# Mutating a minibinder against tRNA-specific adenosine deaminase

The target is tRNA-specific adenosine deaminase from Alphaproteobacteria.

Target sequence: MFMVQALEQALQAFRSEEVPVGAVIVNRATRTVLTSAYNQVEKTANPIYHAEIIAINQACNLLGSKYLYGHDIYVTLEPCTMCATALAYARVDRIFFGAYDKKFGALENGVRLFYNTVIYHKPEIYGGIMELQSKKLLQKFFDNLRKKNKQIILS

Starting binder sequence: EDIDEDEVREELEEEQREEEENRDSDEQVLIVALYRDGDDVYLFFAYFDEDGDFELIRYSLDPDEAIEFFELLAEVFGDDDNVKLLEIDR

Here is the predicted structure of the unmutated complex.
């Protein structure tokens, strides 16, 4: 199950003190992971370096192609509007995601990009894949962040 | 030759029920279980979903990869009351 490999990437983000989101891009025909990535916003000081953006960049570079036809993405958190649009531009076949994001998600929450806009390419969407595992990891990260901020205030 | 998943399901469902009974919280508990059966290693995730149905997810890796992944999960979740990490020898 490729979502487990995305979760492995999310754990690397967690260890790097990044919001723990991981992504893998999979070749459908060979059933192999083409690229994997995790969130690197803090490390790079770059607000657009979400796991999905990094994975797309890596995949396009490896294939020498601006399009990812025949590939799926597995990501541990519902893509935001930026990433959902990037995935459409990259022409991925299917998006599998773990946890739903009621605040910033754009597939089944928020703008629901592929239901409510005119976009040339619309991937298939499958949410809730290993949802609890992804949700627990995110909760743990933000609980730790809140504890760290509380300790700083009280010291 | 292969691990008996019906037996694993029964064991982990009972563990999950005991965790649910002993808790003051309504938060879902995630069980992460590493089973050793001779040279083989199996990684399972187990929990009750929001509808109350028991979910068992098997992840088969090379033994060393499964152990490394379990150890990483333990590093992250070792102090989380809502995640139970088990190592089980068969």

Every structure and binding outcome here comes from computation, not from experiment.

## Step 1: Aspartate in place of Phe77

Phe77, on the binder's second helix, rests against the target's Lys136 and Leu137. Aspartate here is predicted to destabilize the complex, so the starting sequence remains the working design. The variant has no reliable binding pose. A short, charged side chain is probably a poor substitute for a ring that covers leucine and the hydrocarbon stem of lysine.

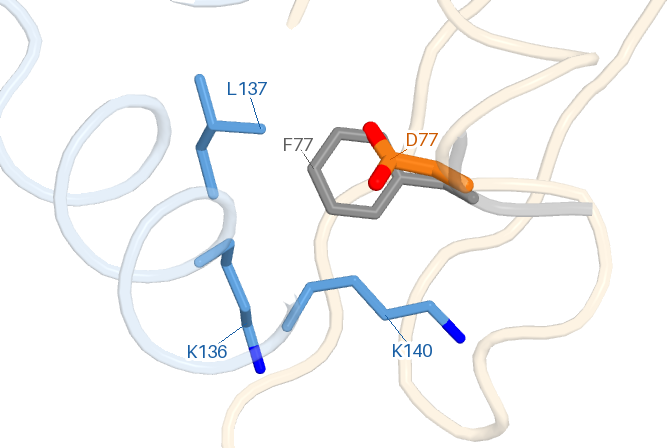
Aspartate (orange) in place of the binder's Phe77 (gray), overlaid on the earlier pose, with target residues Lys136, Leu137 and Lys140 in blue. These views use one predicted model apiece and draw its polar contacts as dashes; the text follows the consensus of the predictions, so the two can differ.

## Step 2: Glycine in place of Asp79

The binder's loop residue Asp79 forms a salt bridge with target Lys140. Glycine is predicted to destabilize the complex and is dropped. No convincing pose emerges, perhaps because glycine both removes the charge pair and loosens the loop.

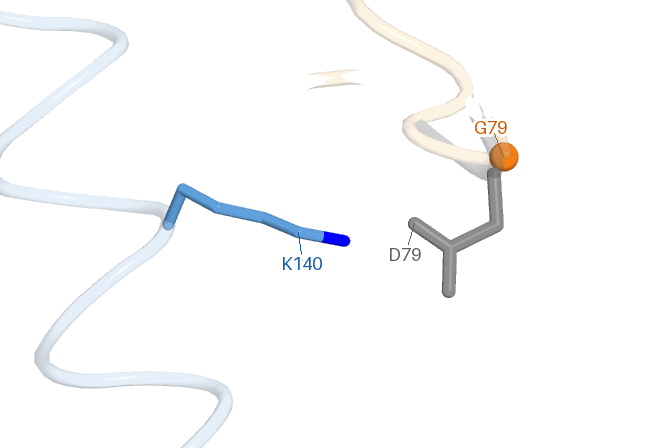
Glycine in place of Asp79, laid onto the earlier pose beside target Lys140.

## Step 3: Methionine in place of Gln28

Gln28, in a binder loop, touches target Leu132 and makes a backbone hydrogen bond to Lys136. Methionine leaves predicted stability about the same, and glutamine stays. The binder shifts, bringing Met28 against the target's Met1, Val4 and Met130. These nonpolar contacts may simply offset the ones given up.

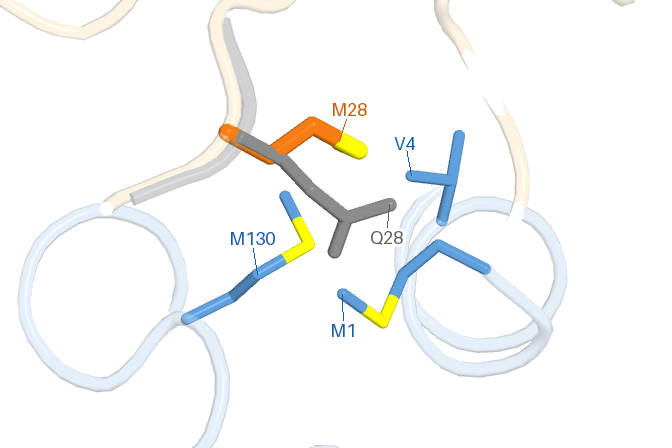
Methionine in place of Gln28, shown in the new pose with target Met1, Val4 and Met130.

## Step 4: Leucine in place of Glu27, lysine in place of Leu30

The binder's loop residue Glu27 has no consistent partner, while Leu30, on the first strand, lies against target Leu132, Gln133 and Lys136. Together the mutations are predicted to destabilize the complex, and neither is kept. The binder's placement becomes uncertain. Trading nonpolar packing for a positive charge near Lys136 is a plausible cause, though the mutations are not tested separately.

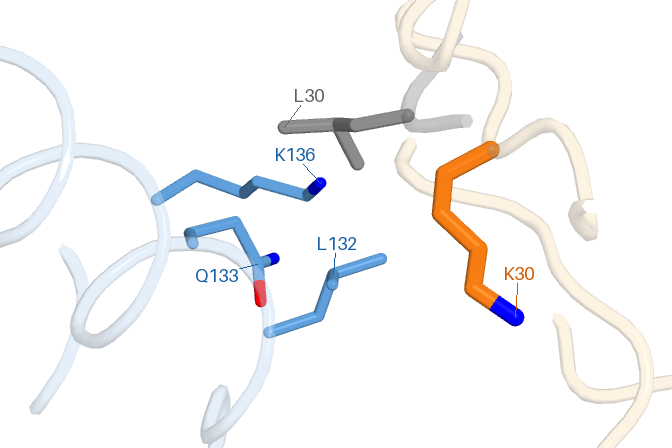
Lysine in place of Leu30, with target Leu132, Gln133 and Lys136.

## Step 5: Glutamine in place of Asp79

Glutamine keeps binder position 79 polar but lacks the charge that pairs with target Lys140. The prediction is a destabilized complex, so aspartate stays. Again there is no dependable pose. Since glutamine does not share glycine's flexibility, the lost salt bridge looks like the common cause.

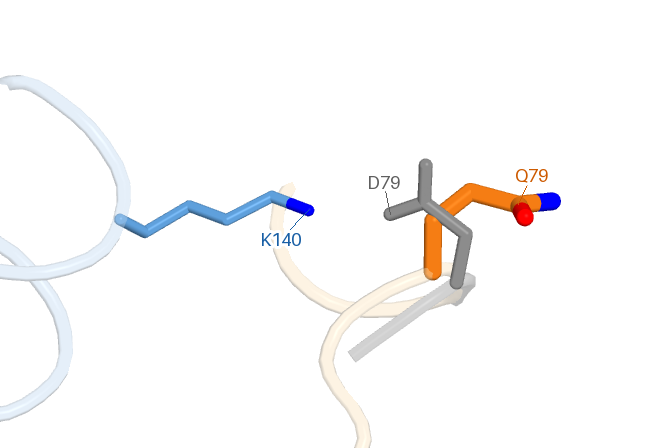
Glutamine in place of Asp79, overlaid on the earlier pose near target Lys140.

## Step 6: Alanine in place of Tyr59

Tyr59 sits in a binder loop and leans on target Val4. Trimming it to alanine is predicted to stabilize the complex greatly, and this variant becomes the working design. Ala59 still touches Val4, and the binder's Phe69 gains contact with target Leu7. The tyrosine may have been too bulky, keeping neighboring surfaces from settling together.

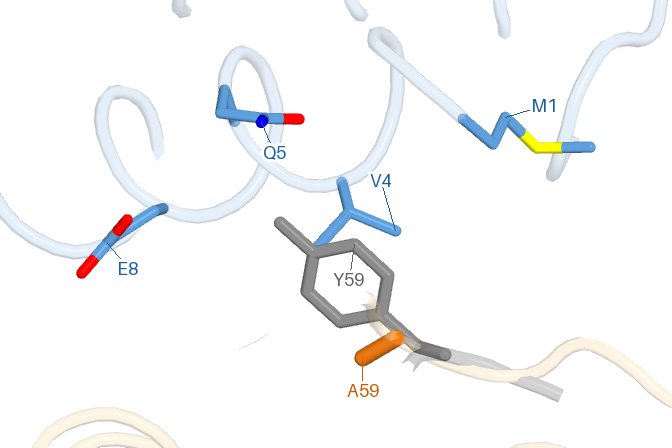
Alanine in place of Tyr59, with target Met1, Val4, Gln5 and Glu8.

## Step 7: Histidine in place of Phe69, tryptophan in place of Asp79

Phe69, on the binder's second helix, contacts target Leu7, Glu8 and Leu11, while Asp79 pairs with target Lys140. This combination is predicted to destabilize the complex severely and is set aside. It yields no trustworthy pose. The missing salt bridge and a more polar ring beside the leucines could both contribute.

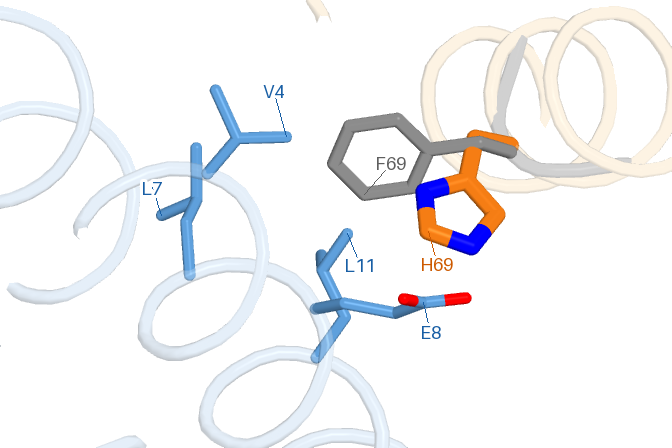
Histidine in place of Phe69, laid onto the earlier pose with target Val4, Leu7, Glu8 and Leu11.

## Step 8: Tyrosines in place of Glu50 and Asp79

Of these binder loop residues, Glu50 sits near the similarly charged target Glu131, whereas Asp79 attracts target Lys140. Replacing both is predicted to destabilize the complex sharply, so the working design stands. No clear pose is found. Any relief from repulsion at position 50 may be outweighed by losing the salt bridge.

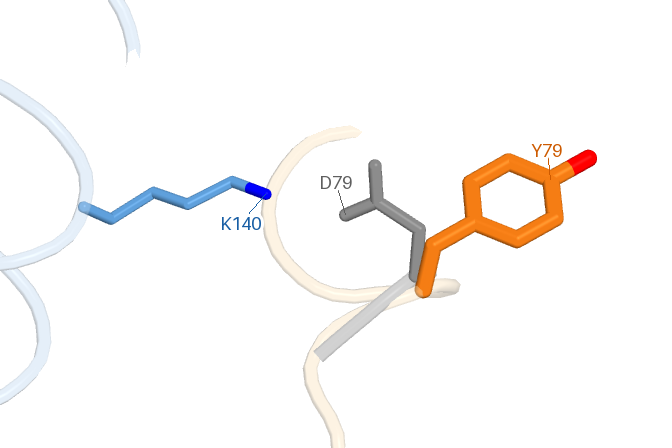
Tyrosine in place of Asp79, overlaid on the earlier pose beside target Lys140.

## Step 9: Leucine in place of Phe69

The binder's Phe69 lies against target Leu7, Glu8 and Leu11. Leucine, smaller but still nonpolar, is predicted to stabilize the complex and joins Ala59 in the working design. Leu69 itself touches only Glu8, but binder Leu61 now meets target Val4, and binder Val76 picks up target Leu11. As at position 59, removing bulk seems to help the neighbors fit.

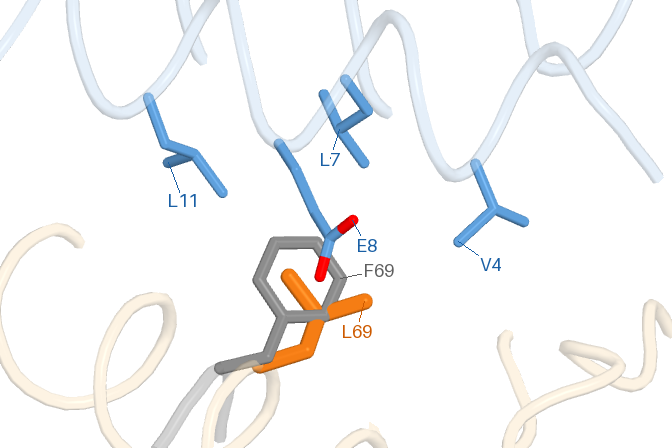
Leucine in place of Phe69, with target Val4, Leu7, Glu8 and Leu11.

## Step 10: Valine in place of Glu75

Glu75, on the binder's second helix, only grazes target Arg15. Valine is predicted to destabilize the complex strongly and is not kept. Val75 just brushes target Lys140, and such faint contacts do not explain the result. Valine's poor fit in helices, or a lost attraction to Arg15, might be involved.

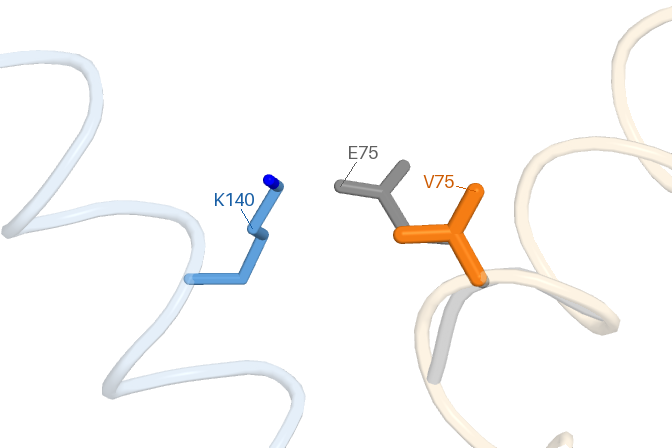
Valine in place of Glu75, shown in the new pose with target Lys140.

## Step 11: Glycine in place of Phe77

In the working design, Phe77 covers the target's Lys136, Leu137 and Lys140. With glycine, the complex is predicted to be greatly destabilized, so phenylalanine remains. The variant finds no well-defined pose. Glycine removes the side-chain packing and probably weakens the helix too.

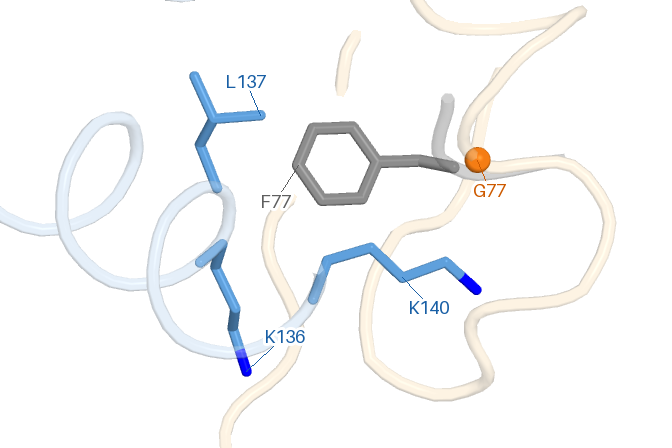
Glycine in place of Phe77, laid onto the earlier pose with target Lys136, Leu137 and Lys140.

## Step 12: Tryptophan in place of Leu73

Leu73, on the binder's second helix, meets target Leu11. Tryptophan is predicted to destabilize the complex heavily and is discarded. Trp73 reaches Leu7 as well as Leu11, but the binder adopts a different pose. The large ring likely cannot fit the original arrangement, so reaching more of the target brings no benefit.

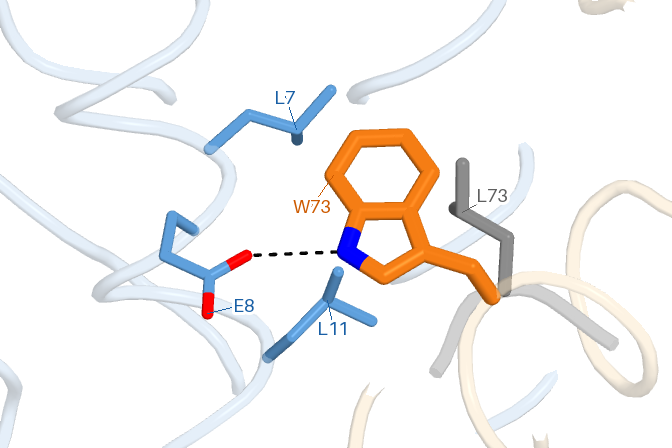
Tryptophan in place of Leu73, with target Leu7, Glu8 and Leu11.

## Step 13: Aspartate in place of Asn82

Asn82, in a binder loop, makes glancing contact with target Lys136. Predicted stability is essentially unchanged with aspartate, and the working design stays as it is. Asp82 does form a salt bridge with Lys136. Such surface pairs often add little, because water already accommodates both charges, and that may apply here.

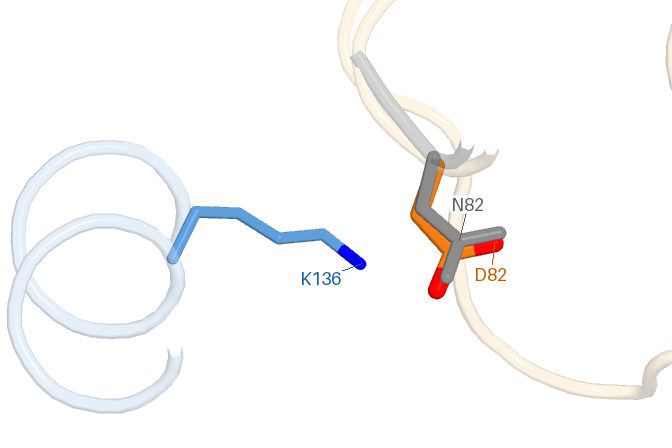
Aspartate in place of Asn82, with target Lys136.

## Step 14: Histidine in place of Tyr47, aspartate in place of Asn82

Tyr47, on the binder's second strand, rests on target Leu132, and Asn82 skims target Lys136. The pair of mutations is predicted to stabilize the complex, and both enter the working design. His47 keeps the Leu132 contact, while Asp82 now only grazes Lys136. Because aspartate alone made no real difference, histidine probably supplies the gain, by itself or in combination. Its smaller ring may fit better, though the contacts do not show why.

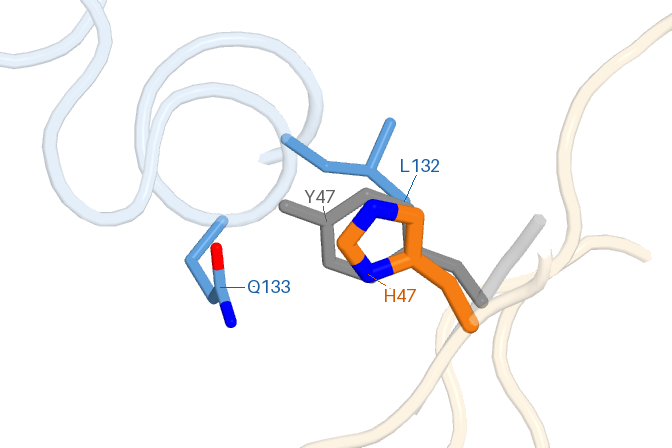
Histidine in place of Tyr47, with target Leu132 and Gln133.

## Step 15: Glutamate in place of Val29, isoleucine in place of Phe77

The binder's loop residue Val29 lightly touches target Leu132, and Phe77 spans target Lys136, Leu137 and Lys140. A large destabilization is predicted, so neither mutation is carried forward. The pose shifts, with Glu29 still at the edge of Leu132. Ile77 retains Leu137 and Lys140 but not Lys136, which also loses a salt bridge to binder Glu27. Either the missing ring or the added charge could be responsible.

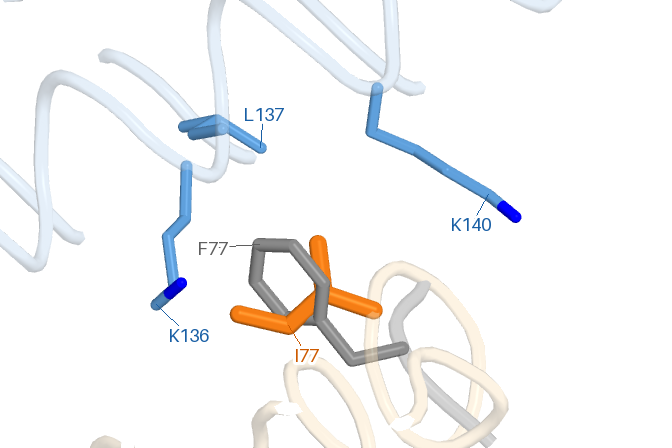
Isoleucine in place of Phe77, with target Lys136, Leu137 and Lys140.

## Step 16: Tyrosine in place of His47, valine in place of Leu73

The binder's His47 and Leu73 contact target Leu132 and Leu11, respectively. These mutations are predicted to destabilize the complex greatly, and both are dropped. The binder docks differently: Tyr47 lies against target Met1 and Val4 and hydrogen-bonds to the Met1 backbone, while Val73 still touches Leu11. Restoring tyrosine presumably undoes the earlier gain, and the shorter, less helix-friendly valine may add to the cost.

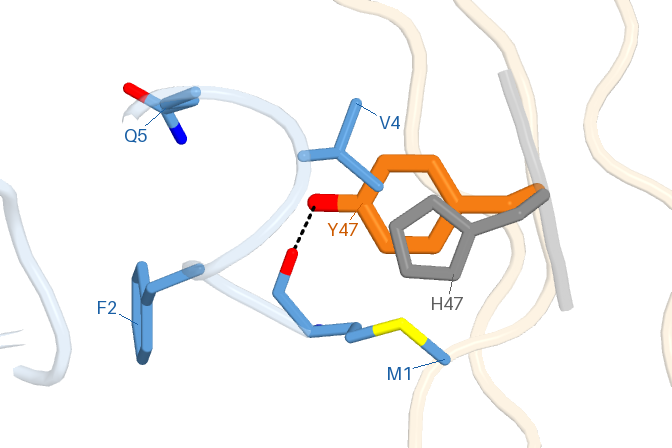
Tyrosine in place of His47, shown in the new pose with target Met1, Phe2, Val4 and Gln5.

## Step 17: Valine in place of Leu61

Leu61, in a binder loop, sits against target Val4. Valine is predicted neither to stabilize nor to destabilize the complex appreciably, so leucine stays. Val61 scarcely reaches Val4, and binder Glu65 comes against target Glu8, adding packing but bringing like charges together. These effects may be small or may cancel.

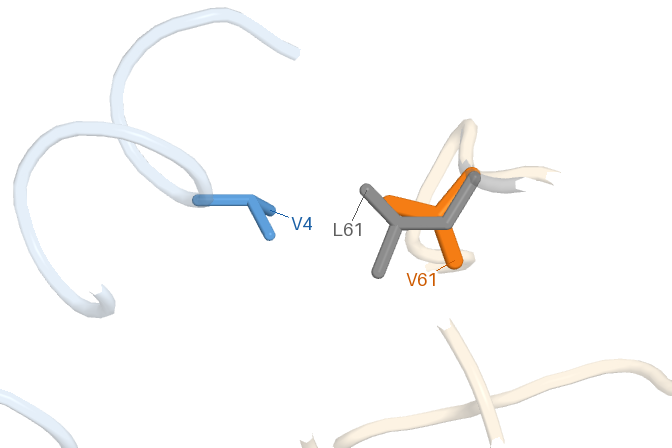
Valine in place of Leu61, with target Val4.

## Step 18: Arginine in place of Phe45

Phe45, on the binder's second strand, nestles among target Leu7, Met130 and Gln133. Arginine is predicted to destabilize the complex severely and is rejected. No reliable pose remains, probably because this largely nonpolar patch cannot compensate for burying a charge.

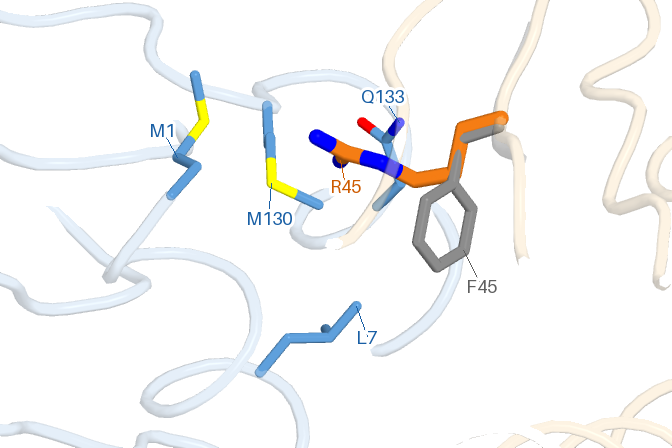
Arginine in place of Phe45, overlaid on the earlier pose with target Met1, Leu7, Met130 and Gln133.

## The final design

The best design is the one from step 14, with histidine in place of Tyr47, alanine in place of Tyr59, leucine in place of Phe69 and aspartate in place of Asn82. Its interface is modelled with confidence, and its complex is predicted to be far more stable than the starting one.

Final binder sequence: EDIDEDEVREELEEEQREEEENRDSDEQVLIVALYRDGDDVYLFFAHFDEDGDFELIRASLDPDEAIELFELLAEVFGDDDDVKLLEIDR

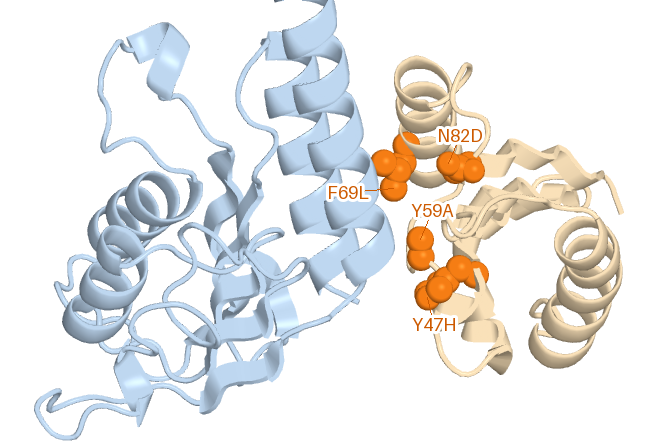
The final complex, with the target in pale blue, the binder in pale orange and side chains that differ from the start as orange spheres.

## What this target wants from a binder

The predictions favor closely fitted, mostly nonpolar coverage of two helical stretches of the target, Val4 to Arg15 and Leu132 to Lys140. The binder's Phe45 and Phe77 appear to be aromatic anchors, the first against target Leu7, Met130 and Gln133, the second against Lys136, Leu137 and Lys140. Binder Leu72, Leu73 and Val76 gather around target Leu11, while binder Leu30 and His47 cover target Leu132.

Elsewhere on the binder, smaller side chains are favored: alanine at 59, leucine at 69 and probably histidine at 47. Charge matters selectively. Every variant lacking Asp79, the partner of target Lys140, is predicted to be less stable, whereas adding a salt bridge from position 82 changes little.

The predictions argue against putting charges at the aromatic anchors, removing the ring at 77, crowding position 73 with tryptophan or placing valine at 75. They favor keeping the anchors and Asp79 while trimming bulk near the target's Val4 and Glu8.